# Fitting an antibody to a polar, helical face of a LysR regulator

A surface rich in glutamine, asparagine and charged side chains poses an awkward chemical problem. These groups are comfortable in water, so a binder that covers them must replace the hydrogen bonds it takes away, while also fitting the hydrophobic patches between them. Our target, a LysR family transcriptional regulator from Enterobacteriaceae, presents such a surface, mostly on helices. The binder is an antibody Fv.

Target sequence: MSAQDRQTLSLPSLRNLQAFIAVANALSIHQAAEQLNVTPSAVSHQIASLESWMGKKLFIRSGKGVQLTPTGEKYLREVSAAMSAIGRATDQIVKEKDNAVLRVHSSPTFGSSCL

Starting design: VH: QVQLQQPGAELVKPGASVKLSCKASGYFDYFYNMHWVKQRPGRGLEWIGRILPLNNNTKYNEKFKSKATLTVDKPSSTAYMQLSSLTSEDSAVYYCARLVRLGKVHYEYWGQGTTLTVSS VL: QAVVTQESALTTSPGETVTLTCRSSTGALADGGYVNWVQEKPDHLFTGLIGGTGKRFPGVPARFSGSLIGDKAALTITGAQTEDEAIYFCALIYNNLYVFGGGTKLTVL

Co-folded model of the target and the binder:
């Protein structure tokens, strides 16, 4: 896949991005899995899938645990804010009451309302 | 940039419930846990629990599991802790705290605390 | 269930090096547990110092360092200053639970 094709592709999976952010914040796959209500193996798979899709390592996994690469740190800064903004926008829409209906009623010299 | 705003004091009667608030100023990242901590005079700190705004996942210290309920109102960037069936043992200063990432590093922010007094 | 123990009080002098310790029950720090250090100054002023046992938070003076010494976490203040007089708490994070120590009152005379 060329660099140009990669630039025109859609975003990575939102589920994989959530896993990335959770692991980055916790520096622990197991702790992130608990916080996301999924298994550690699912989180590991989601991270591996994201790294494969990007062609970049975002974490260093060593005997000392999980740490971000410099690329991972740059990516986290940008995507954490974006994901939270999407969440806020969604929550605001879901919280709104669906009780506003525009109804147009004609005067007695007009017919029935429409719209 | 990020500050945690808590009311300075609350006075309540035994047997009542209270809902303490913690408002984050500025941007509220849903991916950082909000923690709650109790401090009594002459005593250390006790961790009550934490909540992840992303999905409302909670974890409690077993000691407080029947006493405290943690919630978040994401649009207002406000976390809440409800304490039920108040007794004099609940009189304490209660803090909210969160670990927030800014750039390459993590920060730990603490609110200034709410002094809760349970008195007849 | 981890029990976290700290010195109740320590006294030092300006310019001295002092080390505060934080001991968990056997095995926690060797089994993936870690410690955060927080400073309490008068009027409920809490400031995070160290996270992940050894990582200094931004803005924290370089004289503060965290380490693991044997089975204990340590907060070392190299060249203590009078403004470092405070209560220092460690918090053990283990199995997604947080346990605070009793706090160490540091006096700088």
């Amino acid at each position: 896949m060329s660099a140009q094709d990669r630039q025109t592709l859609s975003l990575p999976s939102l589920r994989n991005l959530q896993a990335f952010i959770a692991v980055a914040n916790a520096l622990s796959i197991h702790q992130a899995a608990e916080q996301l209500n999924v298994t550690p193996s699912a989180v590991s798979h989601q991270i591996a899938s994201l790294e494969s899709w990007m062609g970049k390592k975002l974490f260093i996994r060593s005997g000392k645990g999980v740490q971000l690469t410099p690329t991972g740190e740059k990516y986290l800064r940008e995507v954490s804010a974006a994901m939270s903004a999407i969440g806020r926008a969604t929550d605001q829409i879901v919280k709104e009451k669906d009780n506003a209906v525009l109804r147009v009623h004609s005067s007695p010299t007009f017919g029935s309302s429409c719209l | 940039q990020v500050q945690l705003q808590q009311p300075g004091a609350e006075l309540v009667k035994p047997g009542a419930s209270v809902k303490l608030s913690c408002k984050a100023s500025g941007y509220f990242d849903y991916f950082y846990n909000m923690h709650w901590v109790k401090q009594r005079p002459g005593r250390g700190l006790e961790w009550i629990g934490r909540i992840l705004p992303l999905n409302n996942n909670t974890k409690y210290n077993e000691k407080f599991k029947s006493k405290a309920t943690l919630t978040v109102d994401k649009p207002s960037s406000t976390a809440y802790m409800q304490l039920s069936s108040l007794t004099s043992e609940d009189s304490a200063v209660y803090y909210c705290a969160r670990l927030v990432r800014l750039g390459k590093v993590h920060y730990e922010y603490w609110g200034q605390g709410t002094t809760l007094t349970v008195s007849s | 269930q981890a029990v976290v123990t700290q010195e109740s009080a320590l006294t030092t002098s300006p310019g001295e090096t002092v080390t505060l310790t934080c001991r968990s029950s056997t095995g926690a720090l060797a089994d993936g547990g870690y410690v955060n250090w927080v400073q309490e100054k008068p009027d409920h002023l809490f400031t995070g110092l160290i996270g992940g046992t050894g990582k200094r938070f931004p803005g924290v003076p370089a004289r503060f360092s965290g380490s693991l010494i044997g089975d204990k976490a340590a907060l070392t203040i190299t060249g203590a200053q009078t403004e470092d007089e405070a209560i220092y708490f460690c918090a053990l994070i283990y199995n997604n639970l947080y346990v605070f120590g009793g706090g160490t009152k540091l006096t700088v005379l």

Every structure and binding effect here is computed, not measured. Numbering runs sequentially along each chain and follows no antibody scheme. Binder residues are labelled heavy-chain or light-chain, and all others belong to the target. Each trial makes one substitution in the parent sequence, meaning the best design so far.

## Around the target's Glu34 and Gln35

The light-chain Asn96 to Asp variant is thought to leave the binder about as able to bind as before. The amide lies against Gln31 and Glu34 and hydrogen-bonds to Glu34. Aspartate puts a like charge beside that glutamate but finds a hydrogen bond to Gln35, which may compensate. The parent sequence stays.

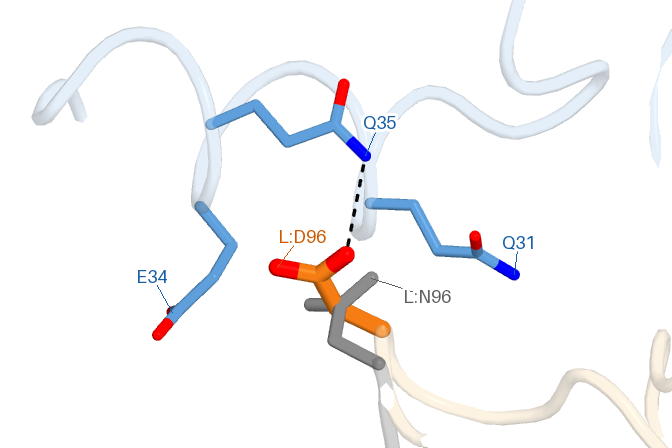
Light-chain Asn96 to Asp beside Gln31, Glu34 and Gln35, with the old side chain gray, the new one orange and target residues blue. Dashes in these pictures mark polar contacts in a single prediction; the text counts only contacts that most of the models share.

With heavy-chain Leu52 to Arg in place, the binder is predicted to fall far below the parent sequence. Leucine, in CDR-H2, rests against Gln35, whereas the arginine variant has no reliable docked structure. A long, charged side chain may be hard to accommodate here.

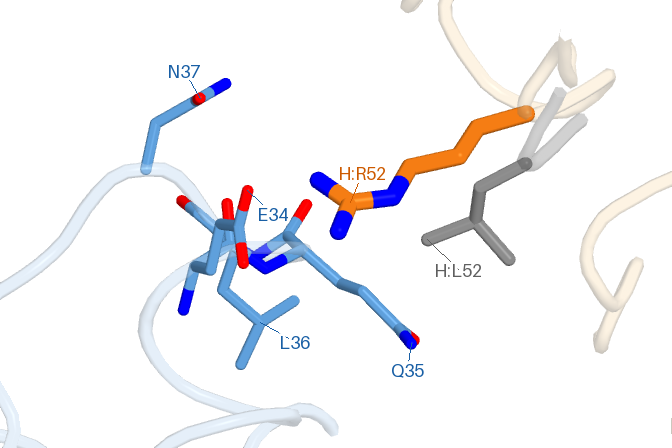
Heavy-chain Leu52 to Arg, overlaid on the earlier pose, near Glu34, Gln35, Leu36 and Asn37.

## CDR-H3 and the surrounding loops

The predicted binding call for heavy-chain Arg101 to Val is a gain. Arginine lies against Leu76, while valine only grazes Ala24 and Asn25. The new contacts come elsewhere: light-chain Tyr34 meets Leu27 and bonds to the Ala26 backbone, and light-chain Lys55 forms a salt bridge with Glu73. Removing a long cation plausibly lets the light chain settle closer. Valine joins the parent sequence.

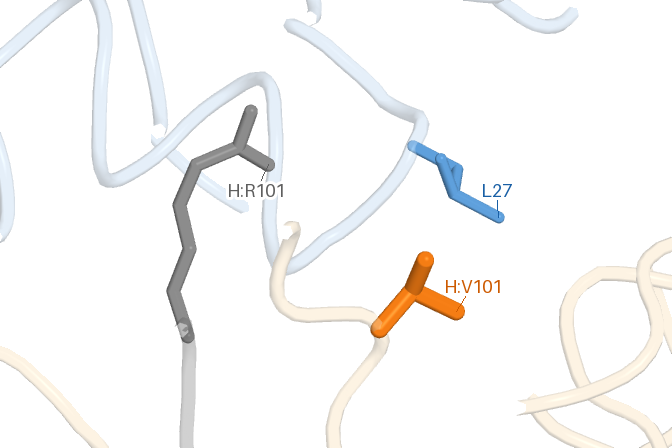
Heavy-chain Arg101 to Val near Leu27, with the old binder overlaid on the new pose.

Per the model, heavy-chain Asn55 to Leu probably impairs recognition severely. Asparagine hydrogen-bonds to the Gln35 backbone, which a leucine side chain cannot do, and the variant yields no dependable pose. Leaving that backbone group without a partner is a likely cost.

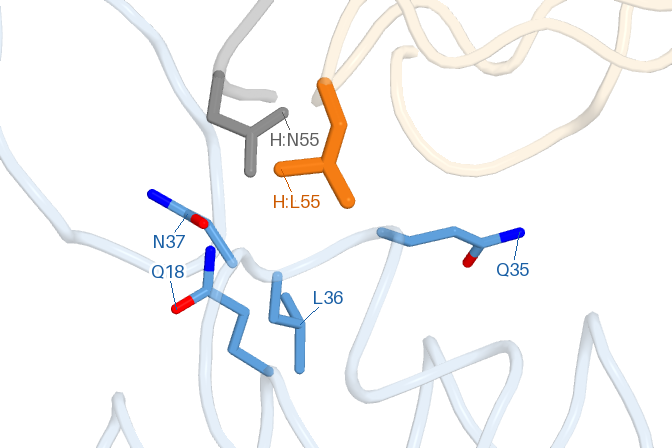
Heavy-chain Asn55 to Leu among Gln18, Gln35, Leu36 and Asn37.

Once light-chain Gly32 changes to Pro, binding is expected to decrease. Glycine skims Lys64 and Gly65, while proline skims Ser28 and Gln31, and light-chain Asn96 loses its backbone hydrogen bond to Gln31. Proline's ring restricts the backbone and may reshape CDR-L1.

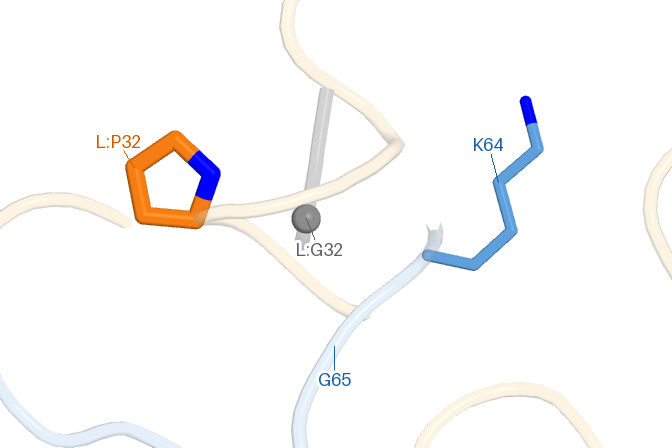
Light-chain Gly32 to Pro near Lys64 and Gly65.

The heavy-chain Leu52 to Ala variant is predicted to be far less able to bind. As with arginine, no convincing complex emerges. A methyl group probably cannot reach Gln35 as leucine does, so the position seems to need bulk as well as neutrality.

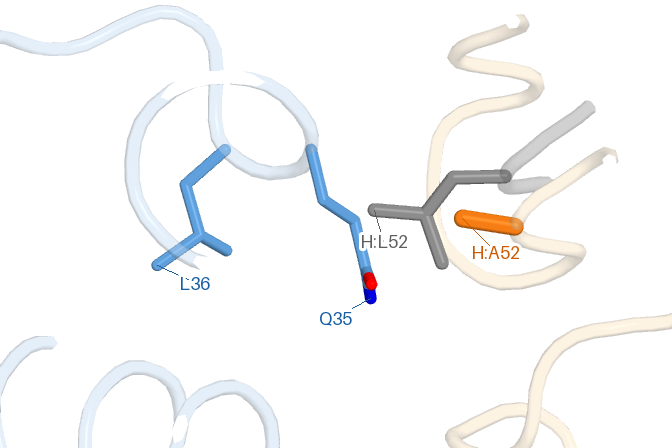
Heavy-chain Leu52 to Ala beside Gln35 and Leu36.

With heavy-chain Tyr32 to Lys, the modelled binder underperforms the parent sequence. Tyrosine leans on Asn25 and hydrogen-bonds to Ser80, and lysine hardly reaches either. Heavy-chain His106 picks up contacts with Asn25 and Ala26, but the light-chain contacts that arrived with valine disappear. A positive charge may be unwelcome here.

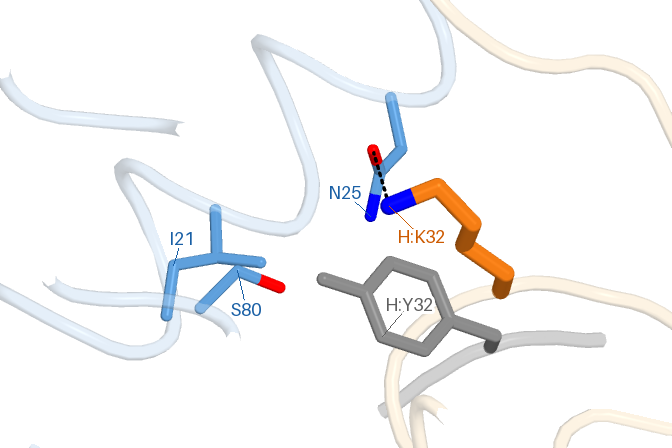
Heavy-chain Tyr32 to Lys near Ile21, Asn25 and Ser80.

For heavy-chain Leu102 to Asn, the computed call is a gain. Leucine makes only glancing contact with Leu76 and Ser80, and asparagine is similarly distant from Ala24, Leu68 and Leu76. However, heavy-chain Val105 now settles onto Leu76 and Arg77, suggesting that the smaller, polar residue lets CDR-H3 sit better. Asparagine is carried forward.

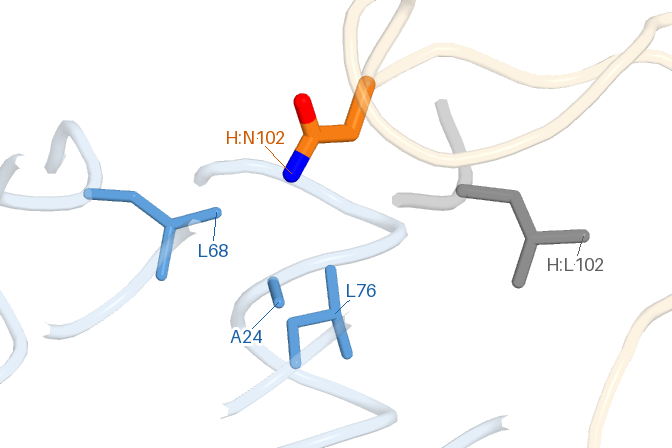
Heavy-chain Leu102 to Asn near Ala24, Leu68 and Leu76, with the old binder overlaid on the new pose.

## Ring size and branching across the heavy chain

The prediction is that heavy-chain Phe28 to Asn probably impairs recognition. Phenylalanine only brushes Asp91, and asparagine only brushes Ser84 and Arg88. The neighbours lose more: heavy-chain Tyr27 leaves Ser84 and Arg88, and heavy-chain Asp29 loses its hydrogen bond to Ser84. The ring may help hold CDR-H1 in shape.

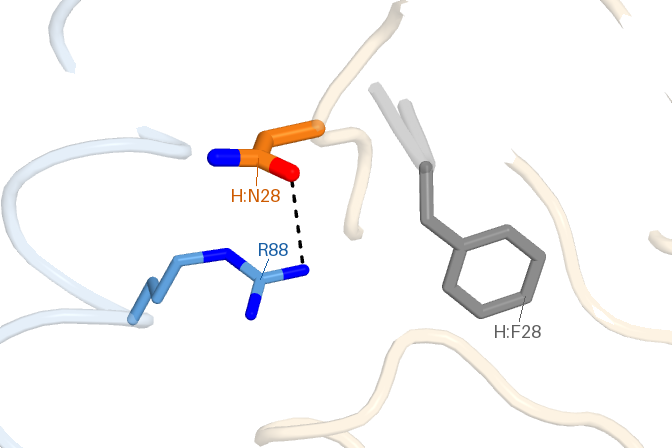
Heavy-chain Phe28 to Asn near Arg88, with the old binder overlaid on the new pose.

After heavy-chain Val101 to Ile, binding is expected to drop. In the current parent sequence, valine nestles against Asn25, Ala26 and Leu27, and isoleucine keeps only the latter two. Together with the arginine result, this suggests a spot suited to a compact side chain.

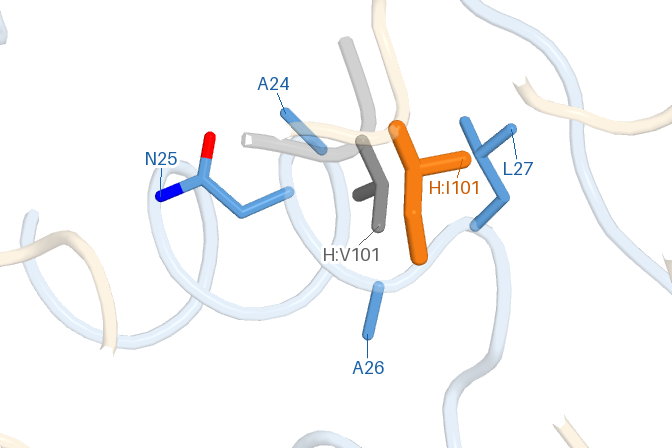
Heavy-chain Val101 to Ile against Ala24, Asn25, Ala26 and Leu27.

The heavy-chain Leu52 to Phe variant is predicted to bind about as well as the parent sequence. The ring covers Gln35 as leucine does, while packing gained elsewhere comes with lost light-chain hydrogen bonds. A sizeable hydrophobic group fits all the results at this position. Leucine stays.

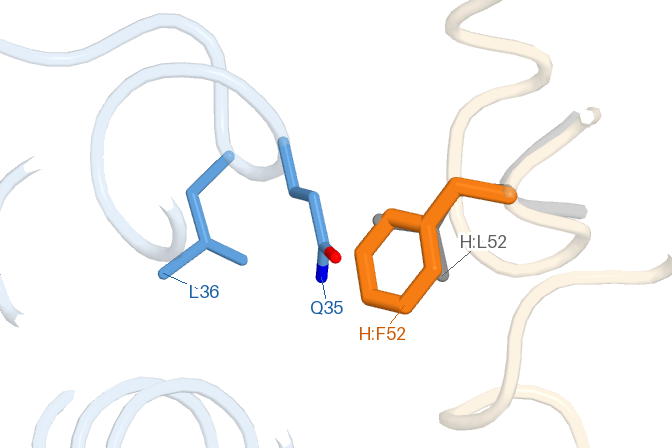
Heavy-chain Leu52 to Phe beside Gln35 and Leu36.

With heavy-chain Asn33 to Phe, the computed result falls far short of the parent sequence. Asparagine hydrogen-bonds to Gln35, and the phenylalanine variant cannot be placed with confidence. The ring removes a polar partner and probably crowds the glutamine too.

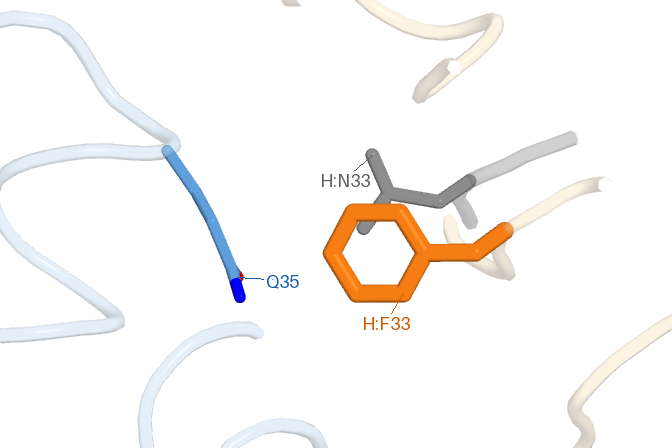
Heavy-chain Asn33 to Phe next to Gln35.

## Loops at the rim of the site

The predicted call for light-chain Gly32 to Ala is a large loss. Glycine just reaches Lys64, and alanine holds no consistent contact. Farther away, heavy-chain Asn33 loses Gln35, and heavy-chain Val105 loses Leu76 and Arg77. Since proline also fares poorly, the loop may need glycine's backbone freedom or its lack of a side chain.

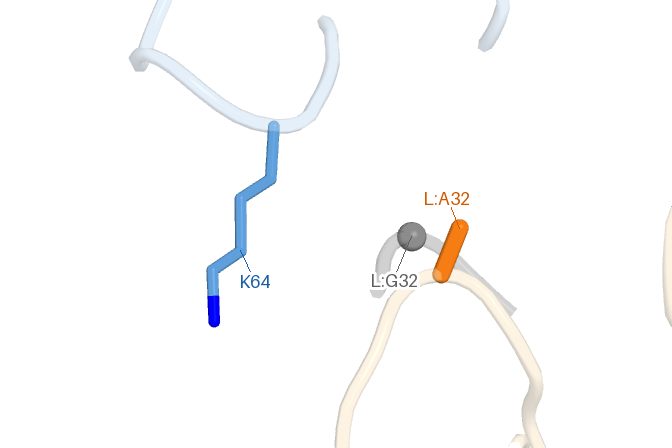
Light-chain Gly32 to Ala near Lys64.

Per the model, heavy-chain Lys104 to Asn probably leaves recognition intact. Lysine sits loosely by Glu73 and Arg77. With asparagine the pose shifts, and the new residue meets Gln67 and Leu68 and bonds to the Leu68 backbone. Heavy-chain Val105 gives up Leu76 and Arg77, so this looks like an even trade. Lysine stays.

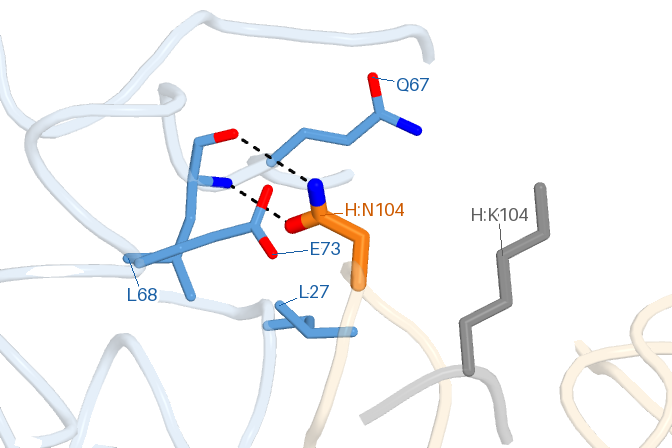
Heavy-chain Lys104 to Asn among Leu27, Gln67, Leu68 and Glu73, with the old binder overlaid on the new pose.

Once heavy-chain Tyr30 becomes Asn, binding is expected to decrease sharply. Tyrosine lightly touches Gly87 and Asp91, whereas asparagine has no lasting contact, and heavy-chain Val105 again leaves Leu76 and Arg77. These changes do not fully explain so large a drop.

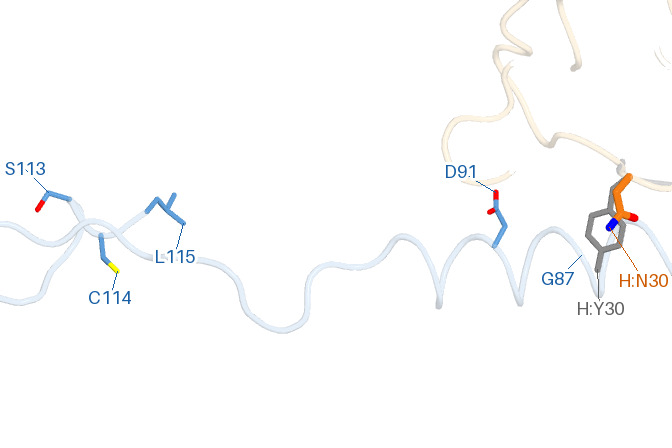
Heavy-chain Tyr30 to Asn with Gly87, Asp91, Ser113, Cys114 and Leu115.

## Near the target's Asn25 and Lys64

The heavy-chain Tyr32 to Gln variant is predicted to be better able to bind. Tyrosine contacts Ile21 and Asn25 and bonds to Ser80, while glutamine merely grazes Asn25. Light-chain Tyr34 loses its bond to Ala26, but heavy-chain Asn102 now lies against Asn25 and Leu27 and forms a backbone-to-backbone hydrogen bond with Asn25. Glutamine may make room for CDR-H3 without bringing lysine's charge, although lysine was tried in an earlier parent sequence. This substitution is kept.

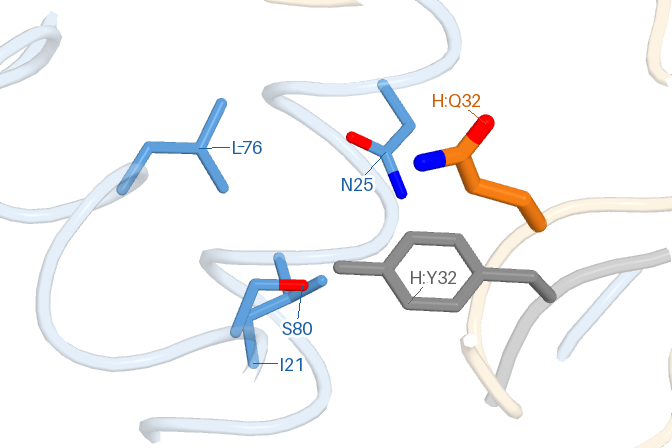
Heavy-chain Tyr32 to Gln near Ile21, Asn25, Leu76 and Ser80.

With light-chain Asp31 to Trp, the modelled binder roughly matches the parent sequence. Aspartate's salt bridge to Lys64 disappears, tryptophan finds no stable contact, and light-chain Lys55 comes off Leu27. The ion pair may be worth little because water competes for it. Aspartate stays.

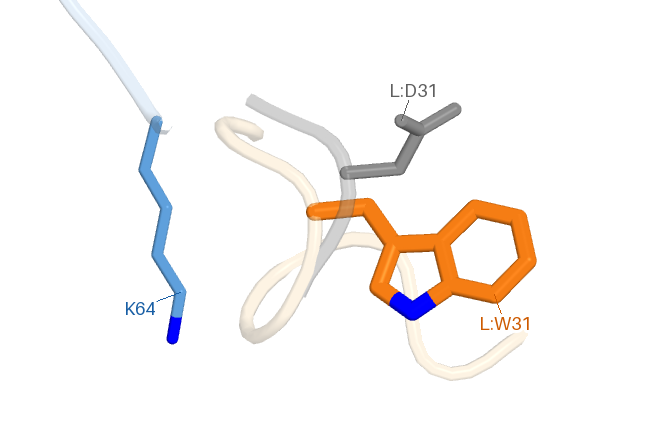
Light-chain Asp31 to Trp near Lys64.

## What this target wants

The best design carries heavy-chain Arg101 to Val, Leu102 to Asn and Tyr32 to Gln. It is predicted to bind far better than the starting design, with a confidently modelled interface.

Final design: VH: QVQLQQPGAELVKPGASVKLSCKASGYFDYFQNMHWVKQRPGRGLEWIGRILPLNNNTKYNEKFKSKATLTVDKPSSTAYMQLSSLTSEDSAVYYCARLVVNGKVHYEYWGQGTTLTVSS VL: QAVVTQESALTTSPGETVTLTCRSSTGALADGGYVNWVQEKPDHLFTGLIGGTGKRFPGVPARFSGSLIGDKAALTITGAQTEDEAIYFCALIYNNLYVFGGGTKLTVL

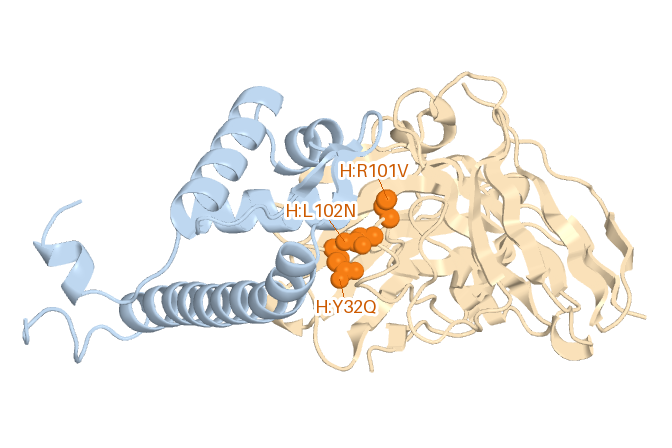
The final complex, with the target pale blue, the binder pale orange and the side chains that differ from the start as orange spheres.

Around Gln35, the predictions favor small amides at heavy-chain 33 and 55 for hydrogen bonding, with leucine or phenylalanine at heavy-chain 52 for packing. Near the stretch from Ala24 to Leu27, they favor compact, neutral residues: valine at heavy-chain 101 and asparagine at 102, with glutamine at heavy-chain 32 apparently leaving them room.

Along the helix from Ser80 to Asp91, they favor keeping the aromatic rings at heavy-chain 28 and 30. Heavy-chain Asp29 bonds to Ser80 and Ser84, and heavy-chain Phe31 contacts Gln18, Ile21 and Met83, though neither was varied. Light-chain 32 does best as glycine, while light-chain 31 and 96 and heavy-chain 104 tolerate the substitutions tried without improving.

The predictions argue against a positive charge at heavy-chain 32, 52 or 101, extra bulk at heavy-chain 101, a tiny side chain at heavy-chain 52, and hydrophobic replacements for the amides that hold Gln35.